Engineer: An aspartate sits on one of the target's helices, right beside an exposed leucine and methionine. The protein is a DUF910 family member from Brevibacillus.

Target: MSDRNTFHLPEFLRRFQIMIYTGDPLGDWLMIEDEIRDLLTSKVIDKEEFSLAMKEIDKRKRMYADETQ

Starting nanobody, numbered sequentially: QVQLVESGGGLVQAGGSLRLSCVVSGSISGRYLMGWYRQAPGKQRELVAAITSGGRTGYVDSVKGRFTISKDNAKKTVYLQMNSLKPEDTADYFCNLFLMGPSGEDVWGQGTQVTVSS

The predicted pose of the binder on its target:
Amino acid sequence: MSDRNTFHLPEFLRRFQIMIYTGDPLGDWLMIEDEIRDLLTSKVIDKEEFSLAMKEIDKRKRMYADETQ
Amino acid sequence: QVQLVESGGGLVQAGGSLRLSCVVSGSISGRYLMGWYRQAPGKQRELVAAITSGGRTGYVDSVKGRFTISKDNAKKTVYLQMNSLKPEDTADYFCNLFLMGPSGEDVWGQGTQVTVSS
Repeated sequence: MSDRNTFHLPEFLRRFQIMIYTGDPLGDWLMIEDEIRDLLTSKVIDKEEFSLAMKEIDKRKRMYADETQ
Repeated sequence: QVQLVESGGGLVQAGGSLRLSCVVSGSISGRYLMGWYRQAPGKQRELVAAITSGGRTGYVDSVKGRFTISKDNAKKTVYLQMNSLKPEDTADYFCNLFLMGPSGEDVWGQGTQVTVSS
């Protein structure tokens, strides 16, 4: 069964044209989180979308850390 | 032209504390990332802590709970408070500014040496 309701972070980032490459993954995620917070503050997204995006970013940070250990 | 000047390095015994300062000269506008990197002899430079223009901070695991990055916009200064220092923290510490923009400008300070003796 496919998960049609899964939040898709890459599609979300493309939708808002968020493309950030600082040379270090920690810096990249911090800047991306800043962009997403600005979307919330400007009311372009609501708190539910913000929470979903931040949760997915946290998940990817954990997966990255596990792969590099 | 933006320049970064670090200060606050020195010799300290293990368990001690130091506060590094990075003063920004020139004008910064828009979104940026400022960070502290360190380079020990024979190792590659590594990011230690970073802070965004929006105030979001992050740390590598080896310094979490011991180091705190902060900024003072009025003084155009970024700080790294380093507590519970260990000999493995010994390195040359560099302030870095990454400016978002067409050029993606990347500015580095000259570095400040931190030496932690056992």

How does the binder meet that site?

Analyst: Its CDR2 hydrogen-bonds to the aspartate, D34, while CDR1 and CDR3 cover M31 and an adjoining target loop. Every structure and outcome here comes from prediction, with no binding measured.

Engineer: Take L33M, T57M and F98Y first. What do the original residues touch?

Analyst: Binder L33 rests on target T22, G27, L30 and M31, T57 grazes L30, and F98 meets T22. Predicted binding is about the same, so the start remains the running best. Y98 adds target Y21 and M31 while M33 loses L30, possibly an even trade.

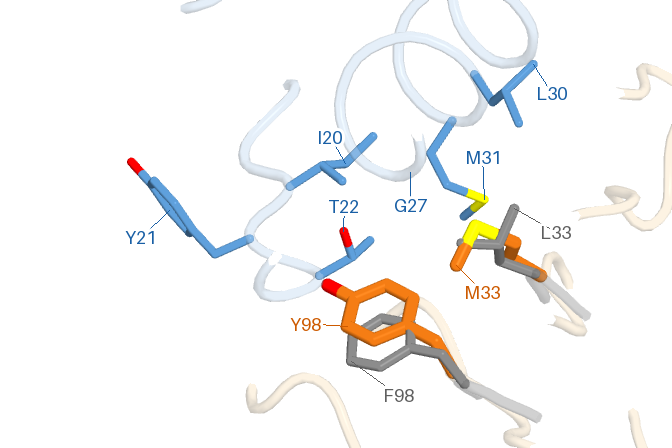
L33M and F98Y near target Y21, T22 and M31, with old side chains gray, new ones orange and target residues blue. Each close-up shows one of several predicted models, with close polar atoms joined by dashes; the text follows the consensus of the predictions, so the two can differ.

Engineer: What about T52Q, G54A and G58R in CDR2?

Analyst: T52 contacts target L30 and M31 and hydrogen-bonds to D34, as does G54's backbone. G58 brushes L26 and L30. The mutant is predicted to impair binding severely. No reliable complex emerges, perhaps because glutamine cannot reproduce threonine's short-range bond.

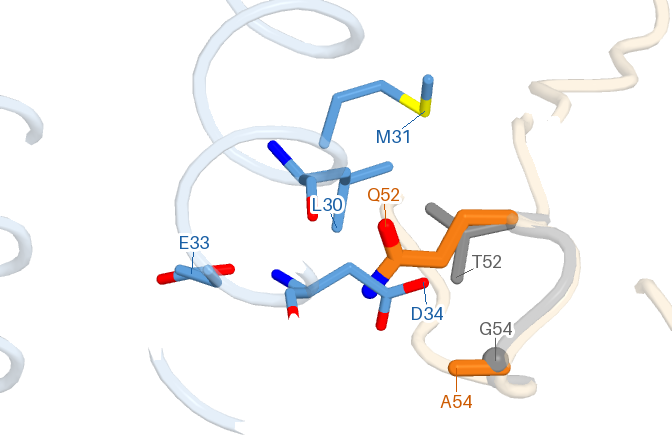
T52Q and G54A overlaid on the earlier pose, near target L30 and D34.

Engineer: And R31N, L33H and T52N?

Analyst: Binder R31 forms salt bridges with target E35 and D38, while L33 and T52 cover L30 and M31. These changes are predicted to impair binding heavily, leaving the placement uncertain. Losing both a charge and hydrophobic cover could explain it.

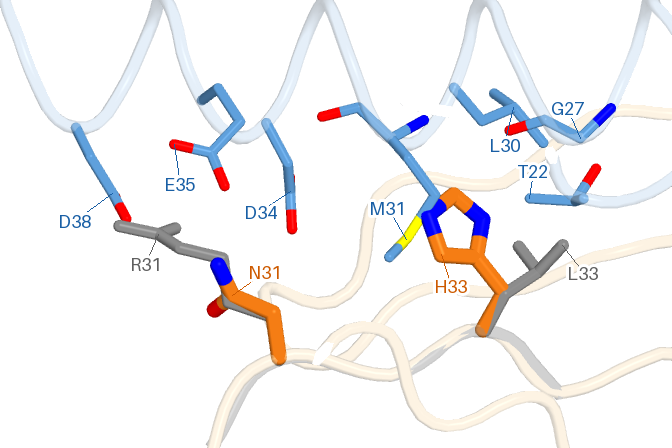
L33H and R31N overlaid on the earlier pose, near target M31, E35 and D38.

Engineer: G58W alone?

Analyst: The glycine only skims target L26 and L30. Tryptophan is predicted to impair binding drastically. The binder has no dependable position, suggesting too little room for the rings.

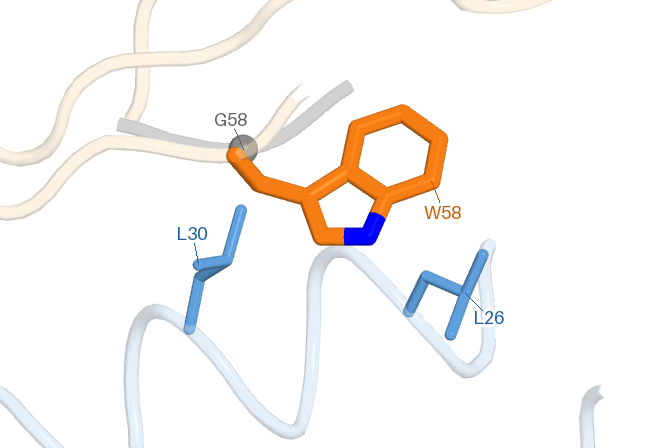
G58W beside target L26 and L30.

Engineer: How about Y32W, L33I and G54Y?

Analyst: Y32 grazes target M31, L33 covers the hydrophobic patch, and G54 bonds to D34. The prediction is a large impairment of binding, with no settled pose. Branching at 33 or aromatic bulk may disturb the fit.

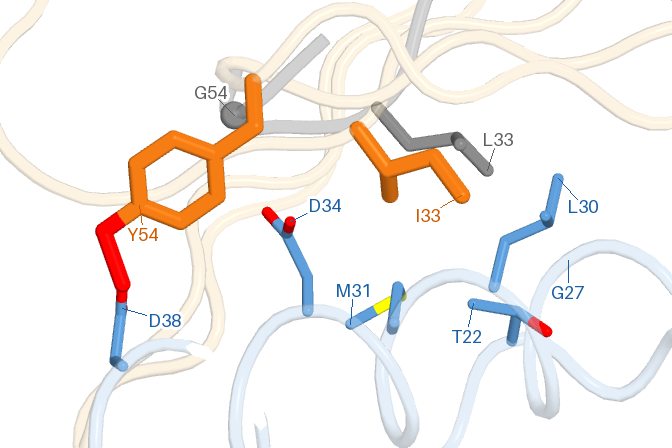
L33I and G54Y near target M31 and D34.

Engineer: T52G, G54L and Y59F?

Analyst: T52 and G54 both bond to target D34, and Y59 brushes L26. Together the changes are predicted to impair binding greatly. The docking becomes uncertain, plausibly because glycine removes T52's hydroxyl and packing surface.

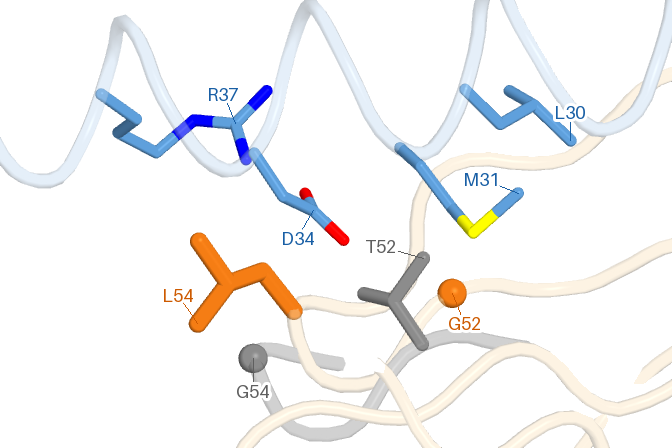
T52G and G54L near target L30 and D34.

Engineer: Suppose we take Y32F, L33W and S53K.

Analyst: Y32 and S53 lightly touch target M31 and D34 respectively, while L33 lies against the helix at G27. Predicted binding is sharply impaired, and no clear complex forms. Tryptophan may overfill leucine's space.

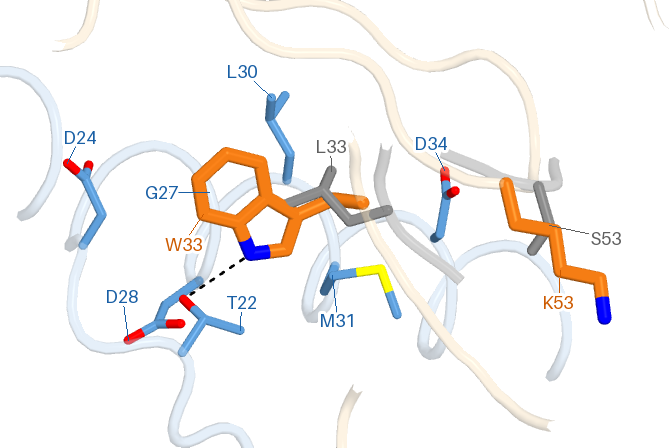
L33W and S53K near target G27, M31 and D34.

Engineer: L33I with G54R and R56G?

Analyst: Besides the patch under L33 and G54's bond to D34, this involves R56, which lies on target L30 and pairs with E33 but sits near the positive R37. The combination is predicted to impair binding severely, without a trustworthy pose. L33I recurs as a suspect but is never isolated.

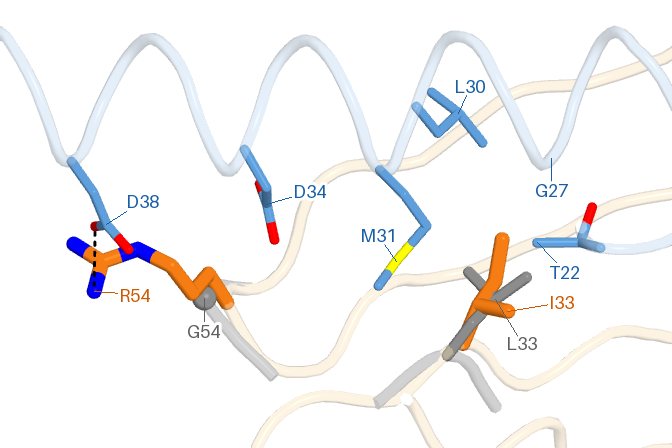
L33I and G54R near target L30 and D34.

Engineer: What of S53G, T57V and G58F?

Analyst: All three originals make glancing contacts, S53 with target D34, T57 with L30, and G58 with L26 and L30. Binding is predicted to be greatly impaired. The pose is again unresolved, consistent with aromatic crowding at 58.

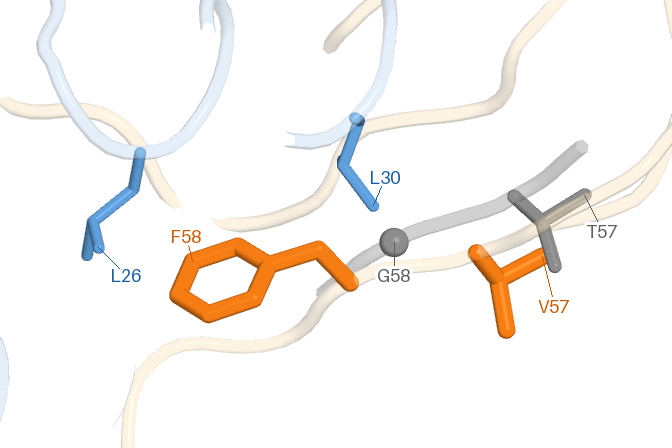
G58F and T57V beside target L26 and L30.

Engineer: And D106N in CDR3?

Analyst: D106 has no lasting contact with the target. The change is predicted to improve binding and becomes the running best. N106 brushes target T22, and binder F98 gains Y21. Removing a negative charge may help against this acidic site.

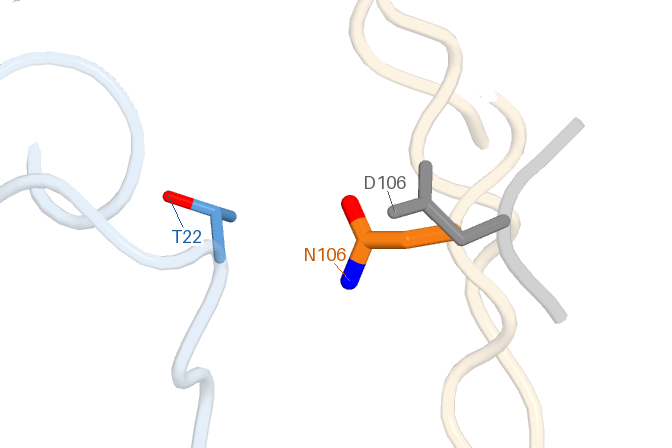
D106N near target T22.

Engineer: On that design, G58A, F98R and M100L?

Analyst: G58 skims the target leucines, F98 covers Y21, T22 and M31, and M100 meets I20 and M31. This mutant is predicted to impair binding heavily, with no convincing placement. A charge on the mostly nonpolar surface beneath 98 is one possible cause.

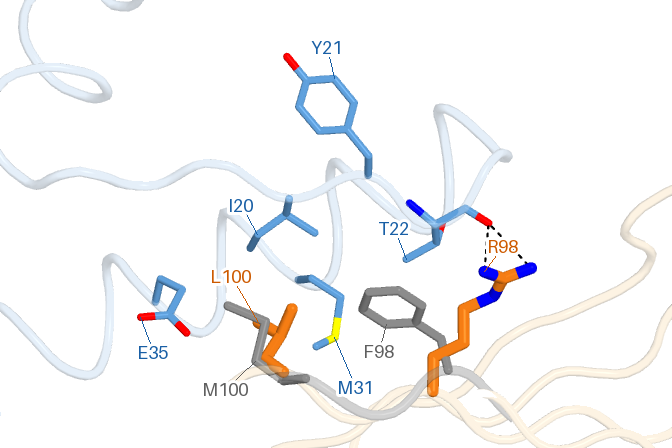
M100L and F98R near target I20, Y21 and M31.

Engineer: R56G, M100L and N106R?

Analyst: R56 now pairs with target E33 and D34, M100 covers I20 and M31, and N106 grazes T22. Predicted binding barely moves, so the running best stays. The salt bridges go, as do contacts with target I20 and Y21. New hydrogen bonds may compensate, from R106 to T22's backbone and from binder Y37 to D24.

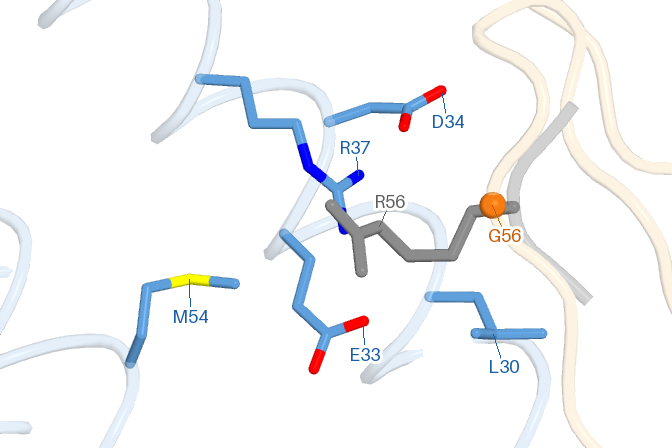
R56G near target E33, D34 and R37.

Engineer: What if R56G comes with Y32N and F98I?

Analyst: R56 has those salt bridges, Y32 brushes target M31, and F98 spans Y21, T22 and M31. The mutant is predicted to leave binding about level and is not kept. I98 retains only T22, while binder R31 gains M31. R56 seems dispensable, perhaps because repulsion from target R37 offsets its bridges.

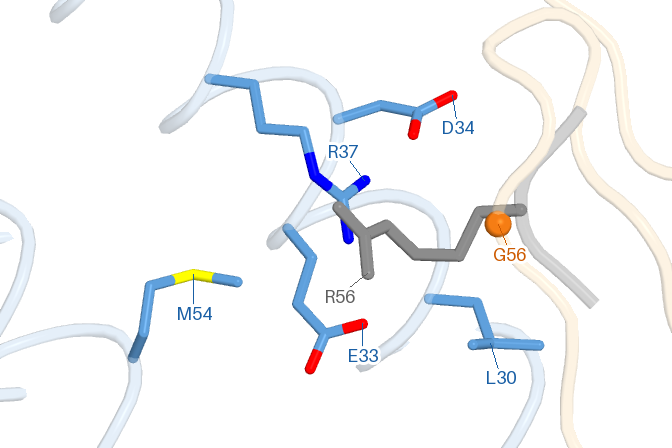
R56G beside target L30, E33 and R37.

Engineer: Y32H, T57I and F98Y?

Analyst: Y32 grazes target M31, T57 grazes L30, and F98 covers Y21, T22 and M31. The trio is predicted to improve binding, making a new running best. All three keep the same partners, so the contacts don't explain the gain.

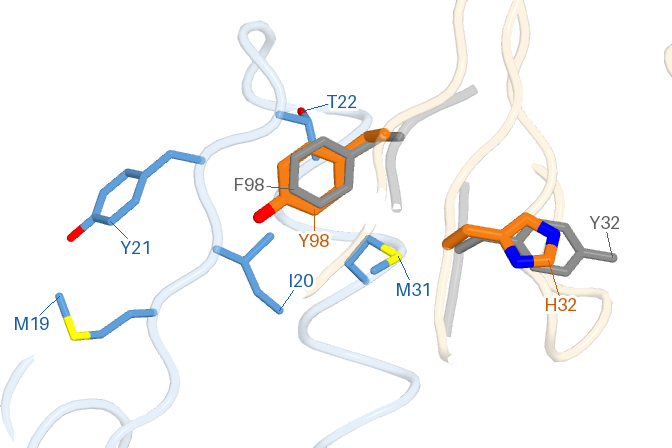
F98Y and Y32H near target Y21, T22 and M31.

Engineer: Now L33M by itself?

Analyst: L33 still rests on target T22, G27, L30 and M31. Predicted binding is essentially unchanged, and leucine stays. Methionine loses L30 while binder G54 regains its backbone bond to D34. A flexible hydrophobic chain apparently fits too.

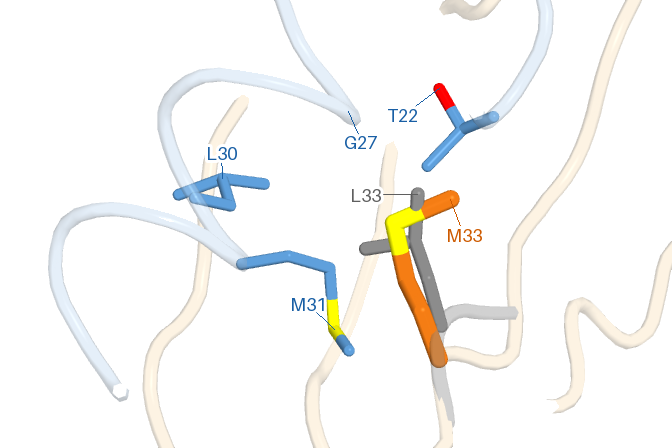
L33M against target T22, G27, L30 and M31.

Engineer: G54L, R56S and G58D?

Analyst: In the running best, G54 only brushes target D34, R56 bridges E33 and D34 near R37, and G58 skims L26 and L30. The set is predicted to improve binding and is carried forward. L54 leans on D34, S56 hydrogen-bonds to it, and D58 lies against both leucines while forming a salt bridge with target K61. Binder R31 loses packing on E35, and L33 on L30. Better charge matching may explain the gain, though no change is isolated.

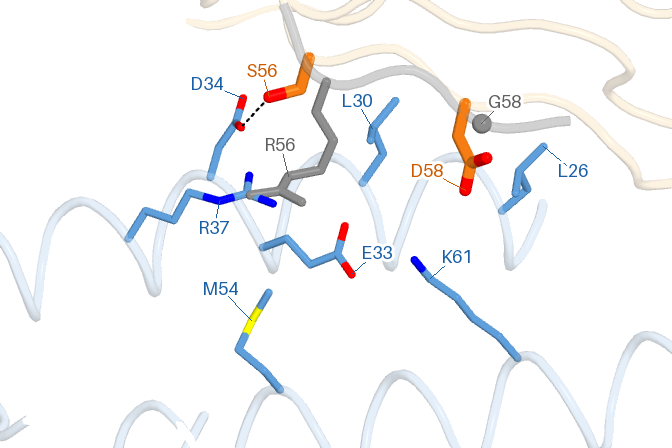
R56S and G58D near target L30, D34 and K61.

Engineer: Then T52D, D58R and Y59F?

Analyst: T52 bonds to target D34, D58 pairs with K61, and Y59 grazes L26. These are predicted to impair binding drastically, and the running best stands. No credible pose remains, probably because D52 would face D34 and R58 would face K61, both like charges.

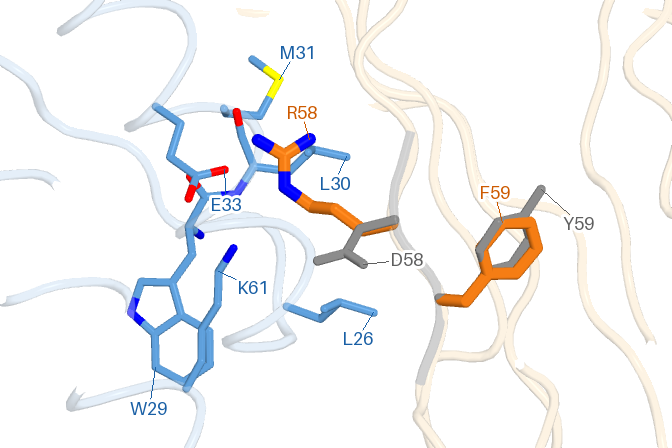
D58R and Y59F overlaid on the earlier pose, near target L26, L30 and K61.

Engineer: Which design is best overall?

Analyst: The one carrying Y32H, G54L, R56S, T57I, G58D, F98Y and D106N. It is predicted to bind far better than the start, with a confidently modelled interface.

Its sequence: QVQLVESGGGLVQAGGSLRLSCVVSGSISGRHLMGWYRQAPGKQRELVAAITSLGSIDYVDSVKGRFTISKDNAKKTVYLQMNSLKPEDTADYFCNLYLMGPSGENVWGQGTQVTVSS

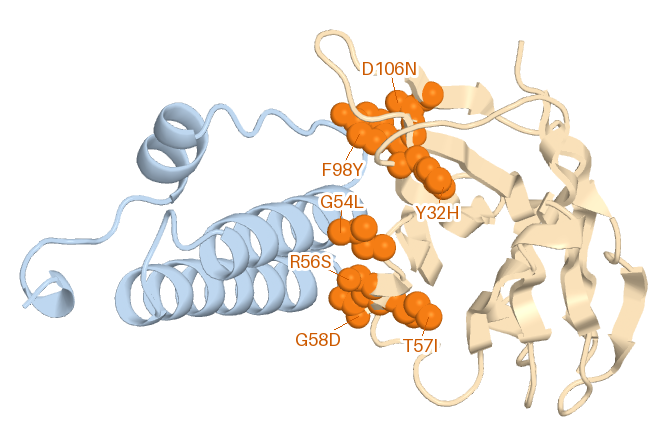
The final complex, with the target pale blue, the binder pale orange and changed side chains as orange spheres.

Engineer: So what does this target want?

Analyst: The predictions favor hydrophobic cover over target I20, Y21, T22, G27 and M31, using leucine or methionine at binder 33, tyrosine at 98 and methionine at 100. Framework Y37 and L47 support this at target D24.

Around that patch they favor matched polar partners: binder R31 for target E35 and D38, small hydroxyl side chains at 52 and 56 for D34, and aspartate at 58 for K61. Leucine fits at 54 in that setting, and 106 does better as asparagine than aspartate.

They disfavor aromatic bulk at 58, most clearly tryptophan. Replacing T52, putting isoleucine, histidine or tryptophan at 33, or putting arginine at 58 or 98 also looks risky, though those changes appear only in combinations.